The target is a DUF1902 domain-containing protein from Hyphomicrobiales.

Target sequence: MPNLKIYVDEAVWAERSEQLGAALTPVRNMLCKEFNVDVSLCHLAIVPVQGLSDQASVSAEIQILPRPERTNDLIRSACEKLRDLLDQASERRSSVRATALDPATYIALR

Starting binder sequence: SDLDRLLRVYARELEAARGDPEKERRVAKTVVTQLSYFAGADFGELMRVAEEEGEDPRKVEEIMRRFEAIEDRIAESLRAFIREARAILAQ

Predicted structure:
């Protein structure tokens, strides 16, 4: 159950939106393979934003439910692949942050 | 399809990169990397083989056929761009 938001500075989005949009499927497939989940359980979106000029122009935040097989090494490897895919699509250096959710308090209503 | 969209986007990028070998190689690597995540486990293996055996014409042809079988029919012009990307990376 990865949940991914990709925040993209508006100027980068104006320049690279086709490439970034096209990367969503490879990204989802990579995450589903790495975390062994069905595509219906992997949600991602690009969110164009206005940010400061000295901040990363592409910033991804991914939330992952912990499981024993989802080690820190696995998560780091997936985040490196995510960064590479986003760097290629945006032609910028991307920032990636991963957060483990707390199953005891996490609520998802469908 | 999502594959068709990806291929069309990067066909335009490759055409825009003509005459600039550094950009051509960057676009080719992007296409190969993005495509490696499209059709499950077999696609990653095809990419590994292509990188290691890119000089064998029969292997190149087999790889191109497998790319084309991942989605519905890919336009012939897009097949040409995929083949070109592989050739650039094999250098």
């Amino acid at each position: 159950m990865p949940n991914l938001k990709i925040y993209v500075d508006e100027a980068v989005w104006a320049e690279r939106s086709e490439q970034l949009g096209a990367a969503l499927t490879p990204v989802r497939n990579m995450l589903c393979k790495e975390f062994n989940v069905d595509v219906s359980l992997c949600h991602l979106a690009i969110v164009p934003v206005q940010g400061l000029s000295d901040q990363a122009s592409v910033s991804a935040e991914i939330q992952i439910l912990p499981r024993p097989e989802r080690t820190n090494d696995l998560i780091r490897s997936a985040c490196e692949k995510l960064r590479d895919l986003l760097d290629q699509a945006s032609e910028r250096r991307s920032s990636v942050r991963a957060t483990a959710l707390d199953p005891a308090t996490y609520i998802a209503l469908r | 399809s999502d594959l068709d969209r990806l291929l069309r986007v990067y066909a335009r990028e490759l055409e825009a990169a003509r005459g600039d070998p550094e950009k051509e190689r960057r676009v080719a690597k992007t296409v190969v990397t993005q495509l490696s995540y499209f059709a499950g486990a077999d696609f990653g293996e095809l990419m590994r083989v292509a990188e290691e055996e890119g000089e064998d014409p029969r292997k190149v042809e087999e790889i191109m056929r497998r790319f084309e079988a991942i989605e519905d029919r890919i336009a012939e012009s897009l097949r040409a761009f995929i083949r070109e990307a592989r050739a650039i990376l094999a250098q």

All structures and outcomes here come from computational prediction, and none from laboratory measurement.

Candidate 1 introduces Y10F, T33G and E68M into the starting binder, the initial baseline. Binder Tyr10 rests against target Gln19, binder Thr33 touches and hydrogen-bonds to target Gln88, and binder Glu68 has no lasting contact. The variant is predicted to associate far less readily than the baseline. It cannot be placed reliably on the target. Two interface hydroxyls are gone, and glycine may destabilize the binder's second helix, but these effects cannot be separated.

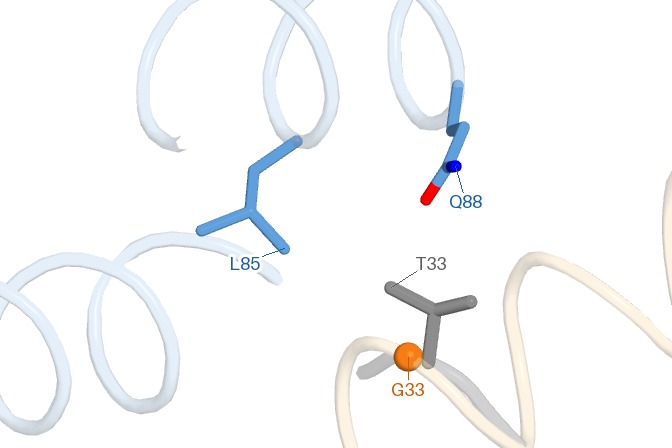
T33G near target Leu85 and Gln88, with the old side chain in gray, the new residue in orange and target residues in blue. Only one of the repeated predictions is pictured each time, with dashes for its possible hydrogen bonds; only those that persist from model to model count as bonds in the text.

Candidate 2 carries E45I, at a third-helix glutamate that does not consistently reach the target. Its predicted binding is on par with that of the baseline, which is retained. Isoleucine makes no stable contact either, which probably explains why losing the charge matters little.

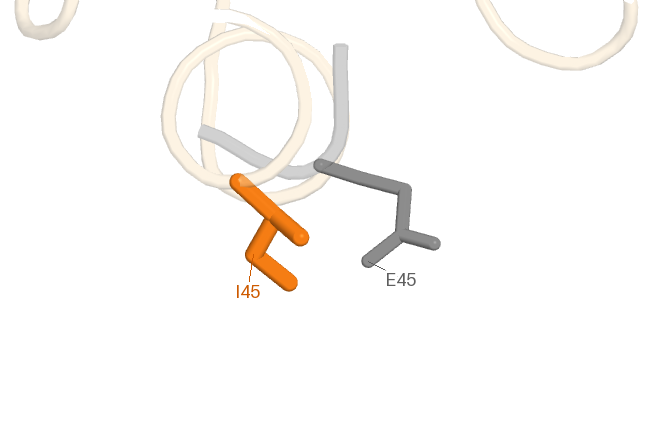
E45I, with no target residue near enough to be drawn.

Candidate 3 makes V32T, replacing a second-helix valine with no regular target partner. The modelled hold is neither tighter nor looser, and the mutation is not kept. Binder Thr32 also stays clear of the target, although binder Gln34 gains packing against target Leu85. Threonine resembles valine in size and branching, so it plausibly disturbs little.

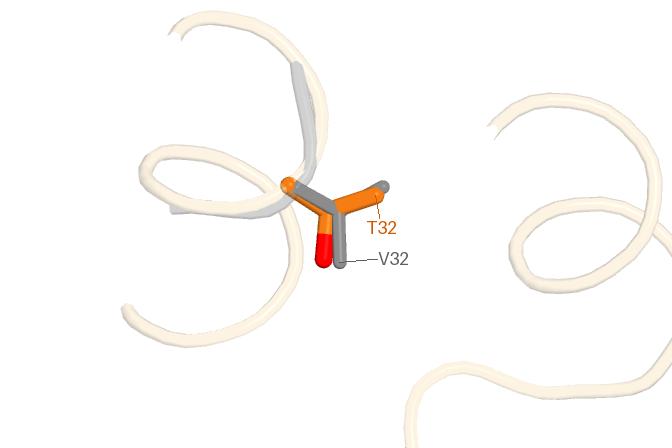
V32T, with no target residue within drawing range.

Candidate 4 applies T33E alone, at the threonine that contacts and hydrogen-bonds to target Gln88. Grafting it onto the baseline greatly loosens the predicted grip. No dependable binding arrangement emerges. The site appears to suit a short hydroxyl-bearing side chain, whereas glutamate is longer and its charge is costly to shield from water.

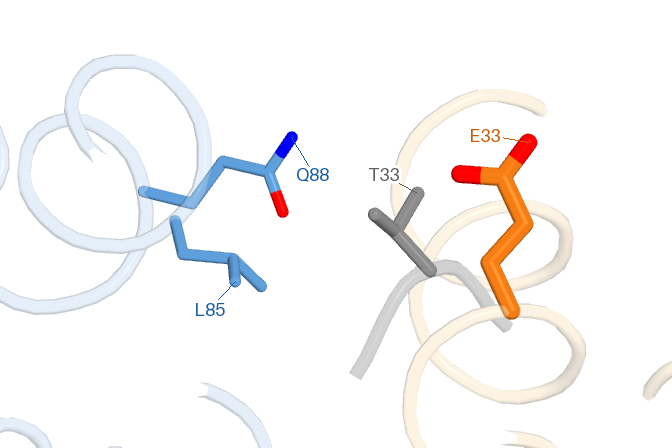
T33E beside target Leu85 and Gln88.

Candidate 5 combines D2N, E13L and T30H. Binder Asp2 touches and hydrogen-bonds to target Thr25, and binder Thr30 lies against target Gln88. Binder Glu13 forms a salt bridge with target Arg16 and a hydrogen bond with target Gln19, though it sits near the like charge of target Glu91. The variant is expected to associate far less readily, and its placement is uncertain. Leucine cannot reproduce the glutamate's polar bonds, and histidine may crowd target Gln88, but no single mutation can be blamed.

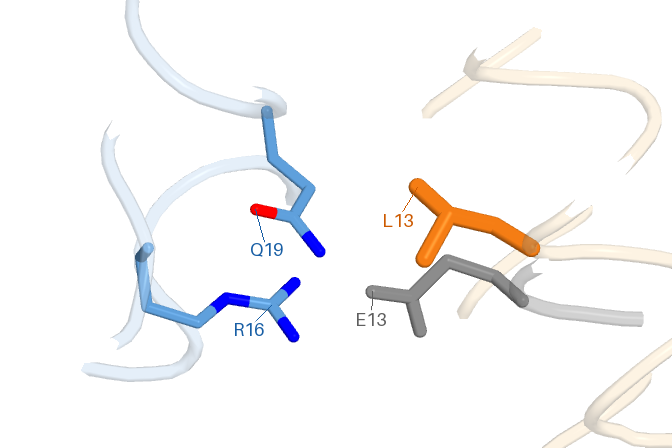
E13L with target Arg16 and Gln19, the variant superimposed on the earlier design's pose.

Candidate 6 introduces L6F at a first-helix leucine that leans on target Ala22. Its computed binding is stronger, and it becomes the baseline. Binder Phe6 keeps the same partner, while binder Gln34 gains packing against target Pro26 and Leu85. In this background, the larger ring may fill the space beside the small alanine better and help seat the neighboring helix.

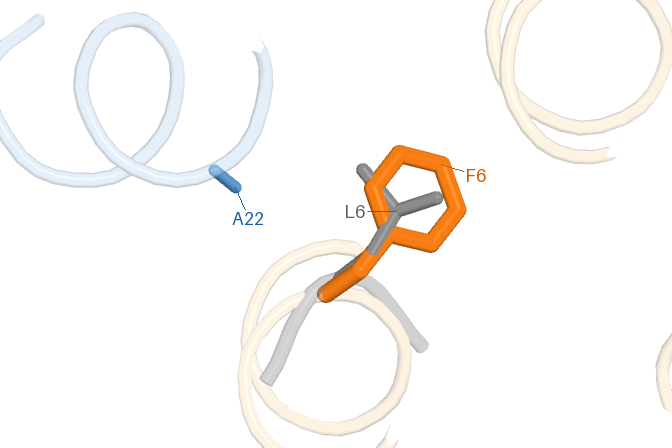
L6F next to target Ala22.

Candidate 7 adds D2H, A28S and I74T. Binder Asp2 contacts and hydrogen-bonds to target Thr25, whereas binder Ala28 and Ile74, in the second helix and a loop, have no persistent partners. The predicted hold is tighter, and all three mutations join the baseline. Binder His2 preserves both interactions with target Thr25, the other two sites remain unengaged, and binder Tyr10 loses its packing against target Gln19. These contacts do not explain the gain.

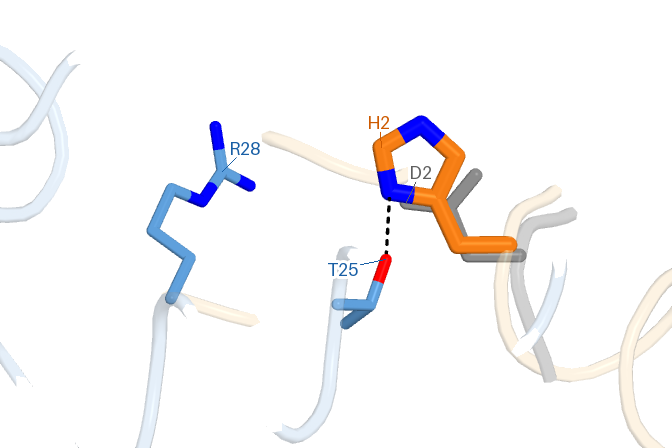
D2H with target Thr25 and Arg28.

Candidate 8 carries F6L, G40A and E45I. Binder Phe6 sits against target Ala22, while binder Gly40 and Glu45 make no sustained contact. Adding this set to the baseline greatly loosens the modelled grip. Binder Leu6 shifts to target Pro26, binder Ala40 makes a backbone hydrogen bond to target Lys33, and binder Ala41 and Ile45 meet target Asn29 and Val39, respectively. However, binder Gln34 loses its packing against target Leu85, and binder Tyr37 its backbone hydrogen bond to target Asn29. The gains at the edge may come at the expense of the central fit.

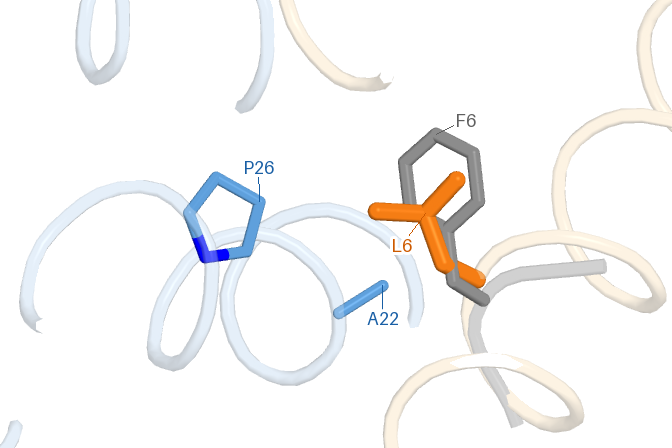
F6L with target Ala22 and Pro26.

Candidate 9 combines E13W, Y37R and E52Y. Binder Glu13 engages target Arg16 and Gln19, and binder Glu52 forms a salt bridge with target Arg28. Binder Tyr37 covers target Pro26, Met30 and Leu85, with a backbone hydrogen bond to target Asn29. The variant is predicted to associate far less readily, and no trustworthy complex results. Removing two salt bridges and placing a charge on a hydrophobic patch are both plausible causes.

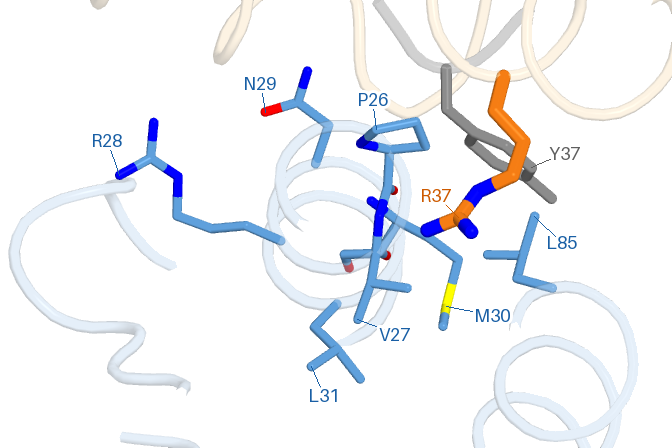
Y37R near target Pro26, Asn29, Met30 and Leu85, the variant overlaid on the earlier design's pose.

Candidate 10 makes E13L, Q34W and E52W. The two binder glutamates pair with target Arg16 and Arg28. Binder Gln34 nestles against target Pro26 and Leu85 and hydrogen-bonds to target Gln88 and the Leu85 backbone. Computed binding is far weaker than that of the baseline, and the new contacts cannot be assigned. Tryptophan may be too bulky at position 34, although the lost charge pairs could also account for the result.

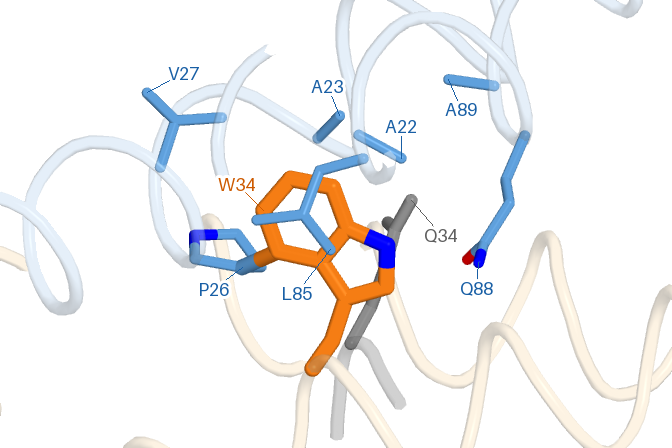
Q34W among target Ala23, Pro26, Leu85, Gln88 and Ala89.

Candidate 11 introduces H2E, Q34I and F38Y. Binder His2 hydrogen-bonds to target Thr25, binder Gln34 contacts target Pro26, Leu85 and Gln88, and binder Phe38 lies across target Thr25 and Pro26. The expected hold is far looser, with no well-defined binding mode. Isoleucine branches close to the backbone and may fit poorly, and the tyrosine hydroxyl may lack a partner, but neither mutation is tested alone.

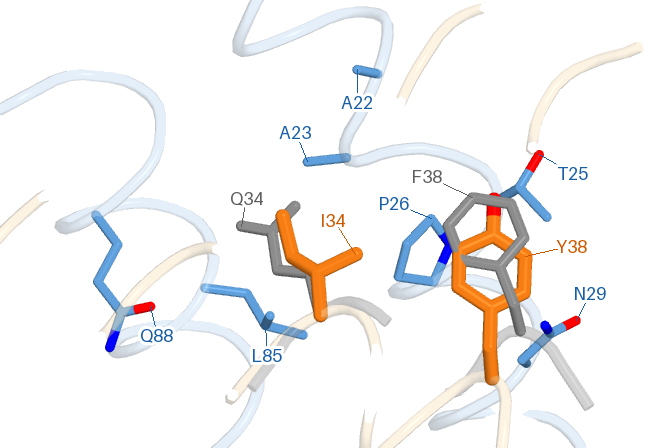
Q34I and F38Y near target Thr25, Pro26, Asn29, Leu85 and Gln88.

Candidate 12 carries F6L, Q34M and G40A. Binder Phe6 touches target Ala22, binder Gln34 makes its polar and packing contacts with target Pro26, Leu85 and Gln88, and binder Gly40 has no regular partner. Grafting these onto the baseline improves its predicted grip, and all three are carried forward. Binder Met34 gives up the glutamine's hydrogen bonds and fits among target Ala23, Pro26, Leu85 and Ala89. Binder Leu6 spans target Ala22 and Pro26, while binder Ala40 only grazes target Lys33. Among other shifts, binder Thr30 gains a hydrogen bond to target Gln88, binder Tyr37 reaches target Lys81, and binder Phe38 leaves target Pro26.

Flexible, unbranched methionine plausibly suits this nonpolar groove between two target helices. Candidate 8 shares F6L and G40A, which suggests a role for Q34M, but it also carries E45I, so the comparison does not isolate the methionine.

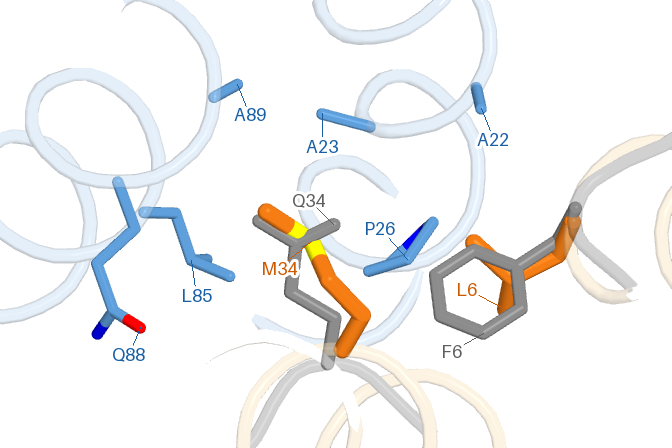
Q34M and F6L with target Ala22, Ala23, Pro26, Leu85, Gln88 and Ala89.

Candidate 13 combines R5K, A41T and E45W. Binder Arg5 lies along target Gly21 and Ala22, and binder Ala41, in a loop, touches target Asn29. Binder Glu45 now contacts target Val39 and hydrogen-bonds to its backbone, close to the like charge of target Asp38. The variant is predicted to associate less readily. Binder Trp45 reaches target Asn29, Cys32 and Val39, and binder Ala40 settles against target Lys33, but binder Lys5 and Thr41 only brush the former partners. The added peripheral packing apparently fails to offset what is lost.

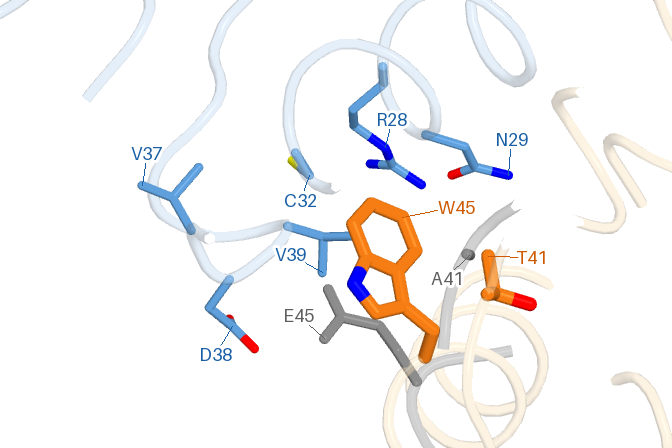
E45W and A41T near target Asn29, Cys32, Asp38 and Val39.

Candidate 14 makes R12P, R26K and F38Q. Binder Arg12 and Arg26 form salt bridges with target Glu18 and Glu91, respectively. Binder Phe38 rests on target Thr25 and makes a backbone hydrogen bond to target Asn29. Modelled binding is far weaker than that of the baseline. Both salt bridges vanish, and binder Gln38 hydrogen-bonds to target Asn29 without replacing the ring's packing. Despite some gains elsewhere, binder Arg5 and Leu6 also lose contacts, consistent with proline distorting the first helix, though all three mutations may contribute.

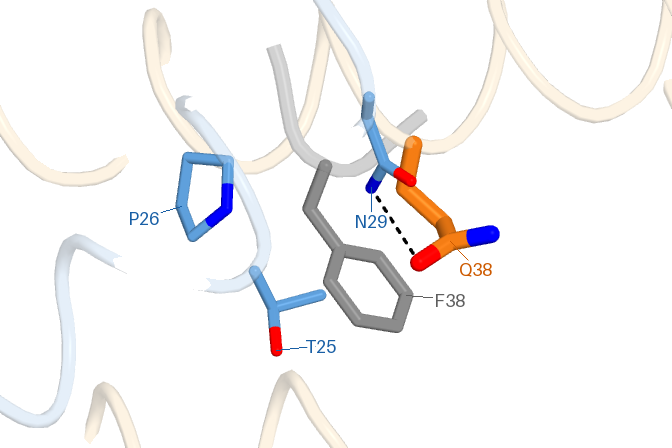
F38Q with target Thr25, Pro26 and Asn29.

Candidate 15 applies E45N to the glutamate that touches and hydrogen-bonds to target Val39 near target Asp38. The computed hold is about the same, and the baseline stands. Binder Asn45 keeps the packing but has neither the hydrogen bond nor the charge repulsion. These changes may cancel, or each may be minor.

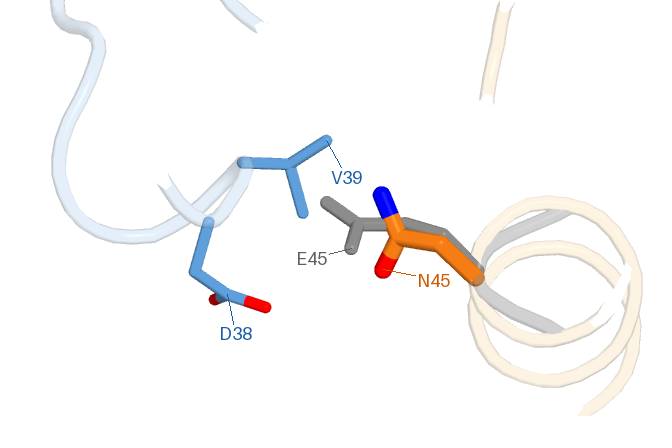
E45N beside target Asp38 and Val39.

Candidate 16 introduces Y37L, A41E and E45A. Binder Tyr37 covers target Pro26, Met30, Lys81 and Leu85, while binder Ala41 and Glu45 meet target Asn29 and Val39, respectively. Placing these mutations on the baseline loosens its predicted grip. Binder Leu37 keeps the hydrophobic patch and gains a backbone hydrogen bond to target Asn29, but misses target Lys81. Binder Glu41 moves to target Lys33, and binder Ala45 disengages. Packing also lapses between binder Leu6 and target Pro26, and between binder Thr30 and Thr33 and target Gln88, suggesting a poorer fit across the interface.

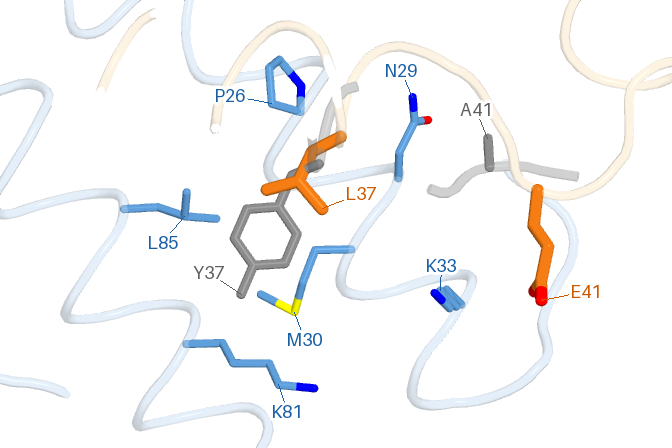
Y37L and A41E with target Pro26, Asn29, Met30, Lys33, Lys81 and Leu85.

Candidate 17 carries Y10F, M34L and F38H. Binder Tyr10 only skims target Gln19, binder Met34 occupies the groove lined by target Ala23, Pro26, Leu85 and Ala89, and binder Phe38 engages target Thr25 and Asn29. The variant is expected to associate far less readily, and its position on the target is unresolved. Leucine may lack the reach of methionine, and histidine is more polar than phenylalanine, but their separate effects are unknown.

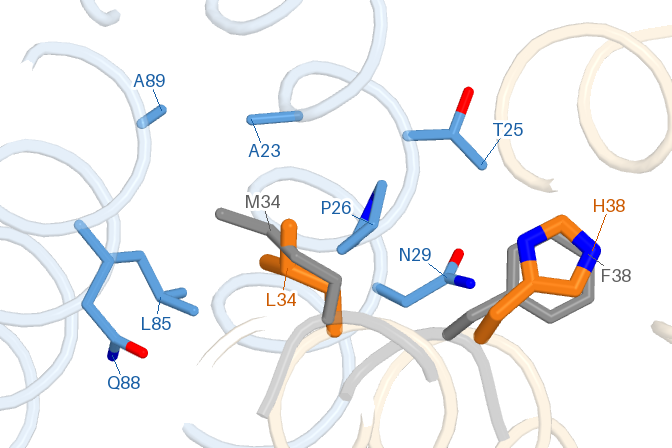
M34L and F38H near target Ala23, Thr25, Pro26, Asn29, Leu85 and Ala89.

Candidate 18 combines R26Y, K29L and F38H. Binder Arg26 pairs with target Glu91, binder Lys29 has marginal contact with target Gln88, and binder Phe38 meets target Thr25 and Asn29. The predicted hold is far looser. The binder docks differently, with its Tyr26 hydrogen-bonded to target Asp84, its His38 to target Glu91, and its Leu29 unengaged. Losing both a salt bridge and the phenylalanine packing may leave the original orientation poorly anchored.

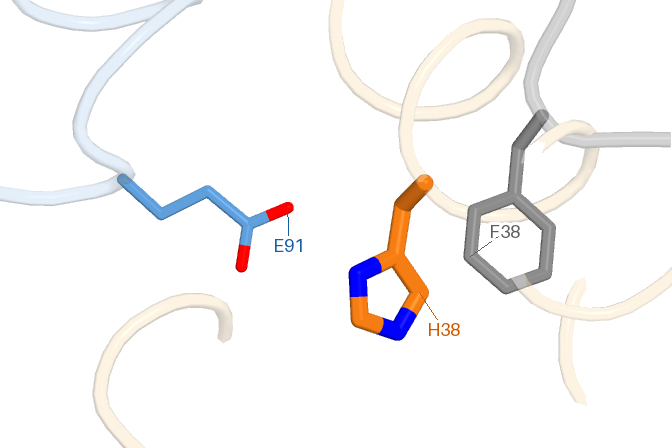
F38H near target Glu91, with the earlier binder superimposed on the new pose.

Candidate 19 makes R5K, Y37L and E45M. Binder Arg5 contacts target Gly21 and Ala22, binder Tyr37 spans target Pro26, Met30, Lys81 and Leu85, and binder Glu45 engages target Val39. Computed binding is far weaker than that of the baseline. Binder Lys5 makes only glancing contacts, binder Leu37 again trades target Lys81 for a backbone hydrogen bond to target Asn29, and binder Met45 keeps only the packing against target Val39. Binder Leu6 and Met34 lose target Pro26 and Ala89, respectively. R5K and Y37L each appear in an earlier variant with weaker predicted binding, so their costs may add, although neither is isolated.

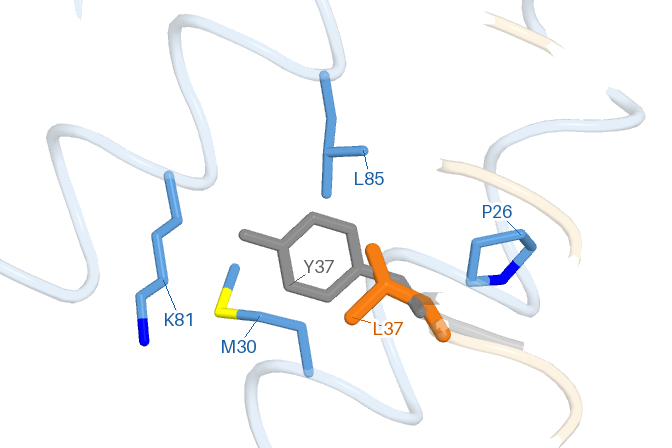
Y37L with target Pro26, Met30, Lys81 and Leu85.

The best design overall is candidate 12, which has a confidently modelled interface and is predicted to bind far better than the starting binder. It carries D2H, A28S, Q34M, G40A and I74T, with position 6 returned to leucine.

Final binder sequence: SHLDRLLRVYARELEAARGDPEKERRVSKTVVTMLSYFAAADFGELMRVAEEEGEDPRKVEEIMRRFEAIEDRTAESLRAFIREARAILAQ

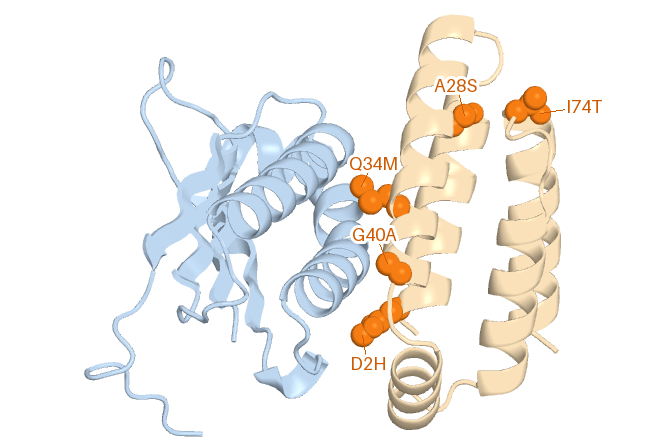
The whole final complex, with the target in pale blue, the binder in pale orange and side chains that differ from the start as orange spheres.

The predictions favor a hydrophobic center on the binder's second helix. This means a flexible methionine at 34 for the groove of target Ala23, Pro26, Leu85 and Ala89, a broad tyrosine at 37 over target Pro26, Met30, Lys81 and Leu85, and phenylalanine at 38 against target Thr25. Binder position 6 adds nonpolar cover for target Ala22, with phenylalanine favored alongside binder Gln34 and leucine serving alongside binder Met34.

Around this center, the favored design supplies matched polar partners. Binder Thr30 and Thr33 meet target Gln88, binder His2 hydrogen-bonds to target Thr25, and binder Arg5 lies over target Gly21 and Ala22. Binder Arg12, Glu13 and Arg26 complement target Glu18, Arg16 and Glu91, respectively. Binder positions 32 and 45 tolerate the single mutations tried without predicted benefit.

The clearest thing to avoid is glutamate at binder position 33. On the less direct evidence of combined mutations, the predictions also disfavor tryptophan or branched side chains at 34, replacing the aromatic residues at 37 and 38, removing salt bridges, and introducing glycine or proline into the contacting helices. Extra contacts at the edge do not appear to compensate for a poorer central fit.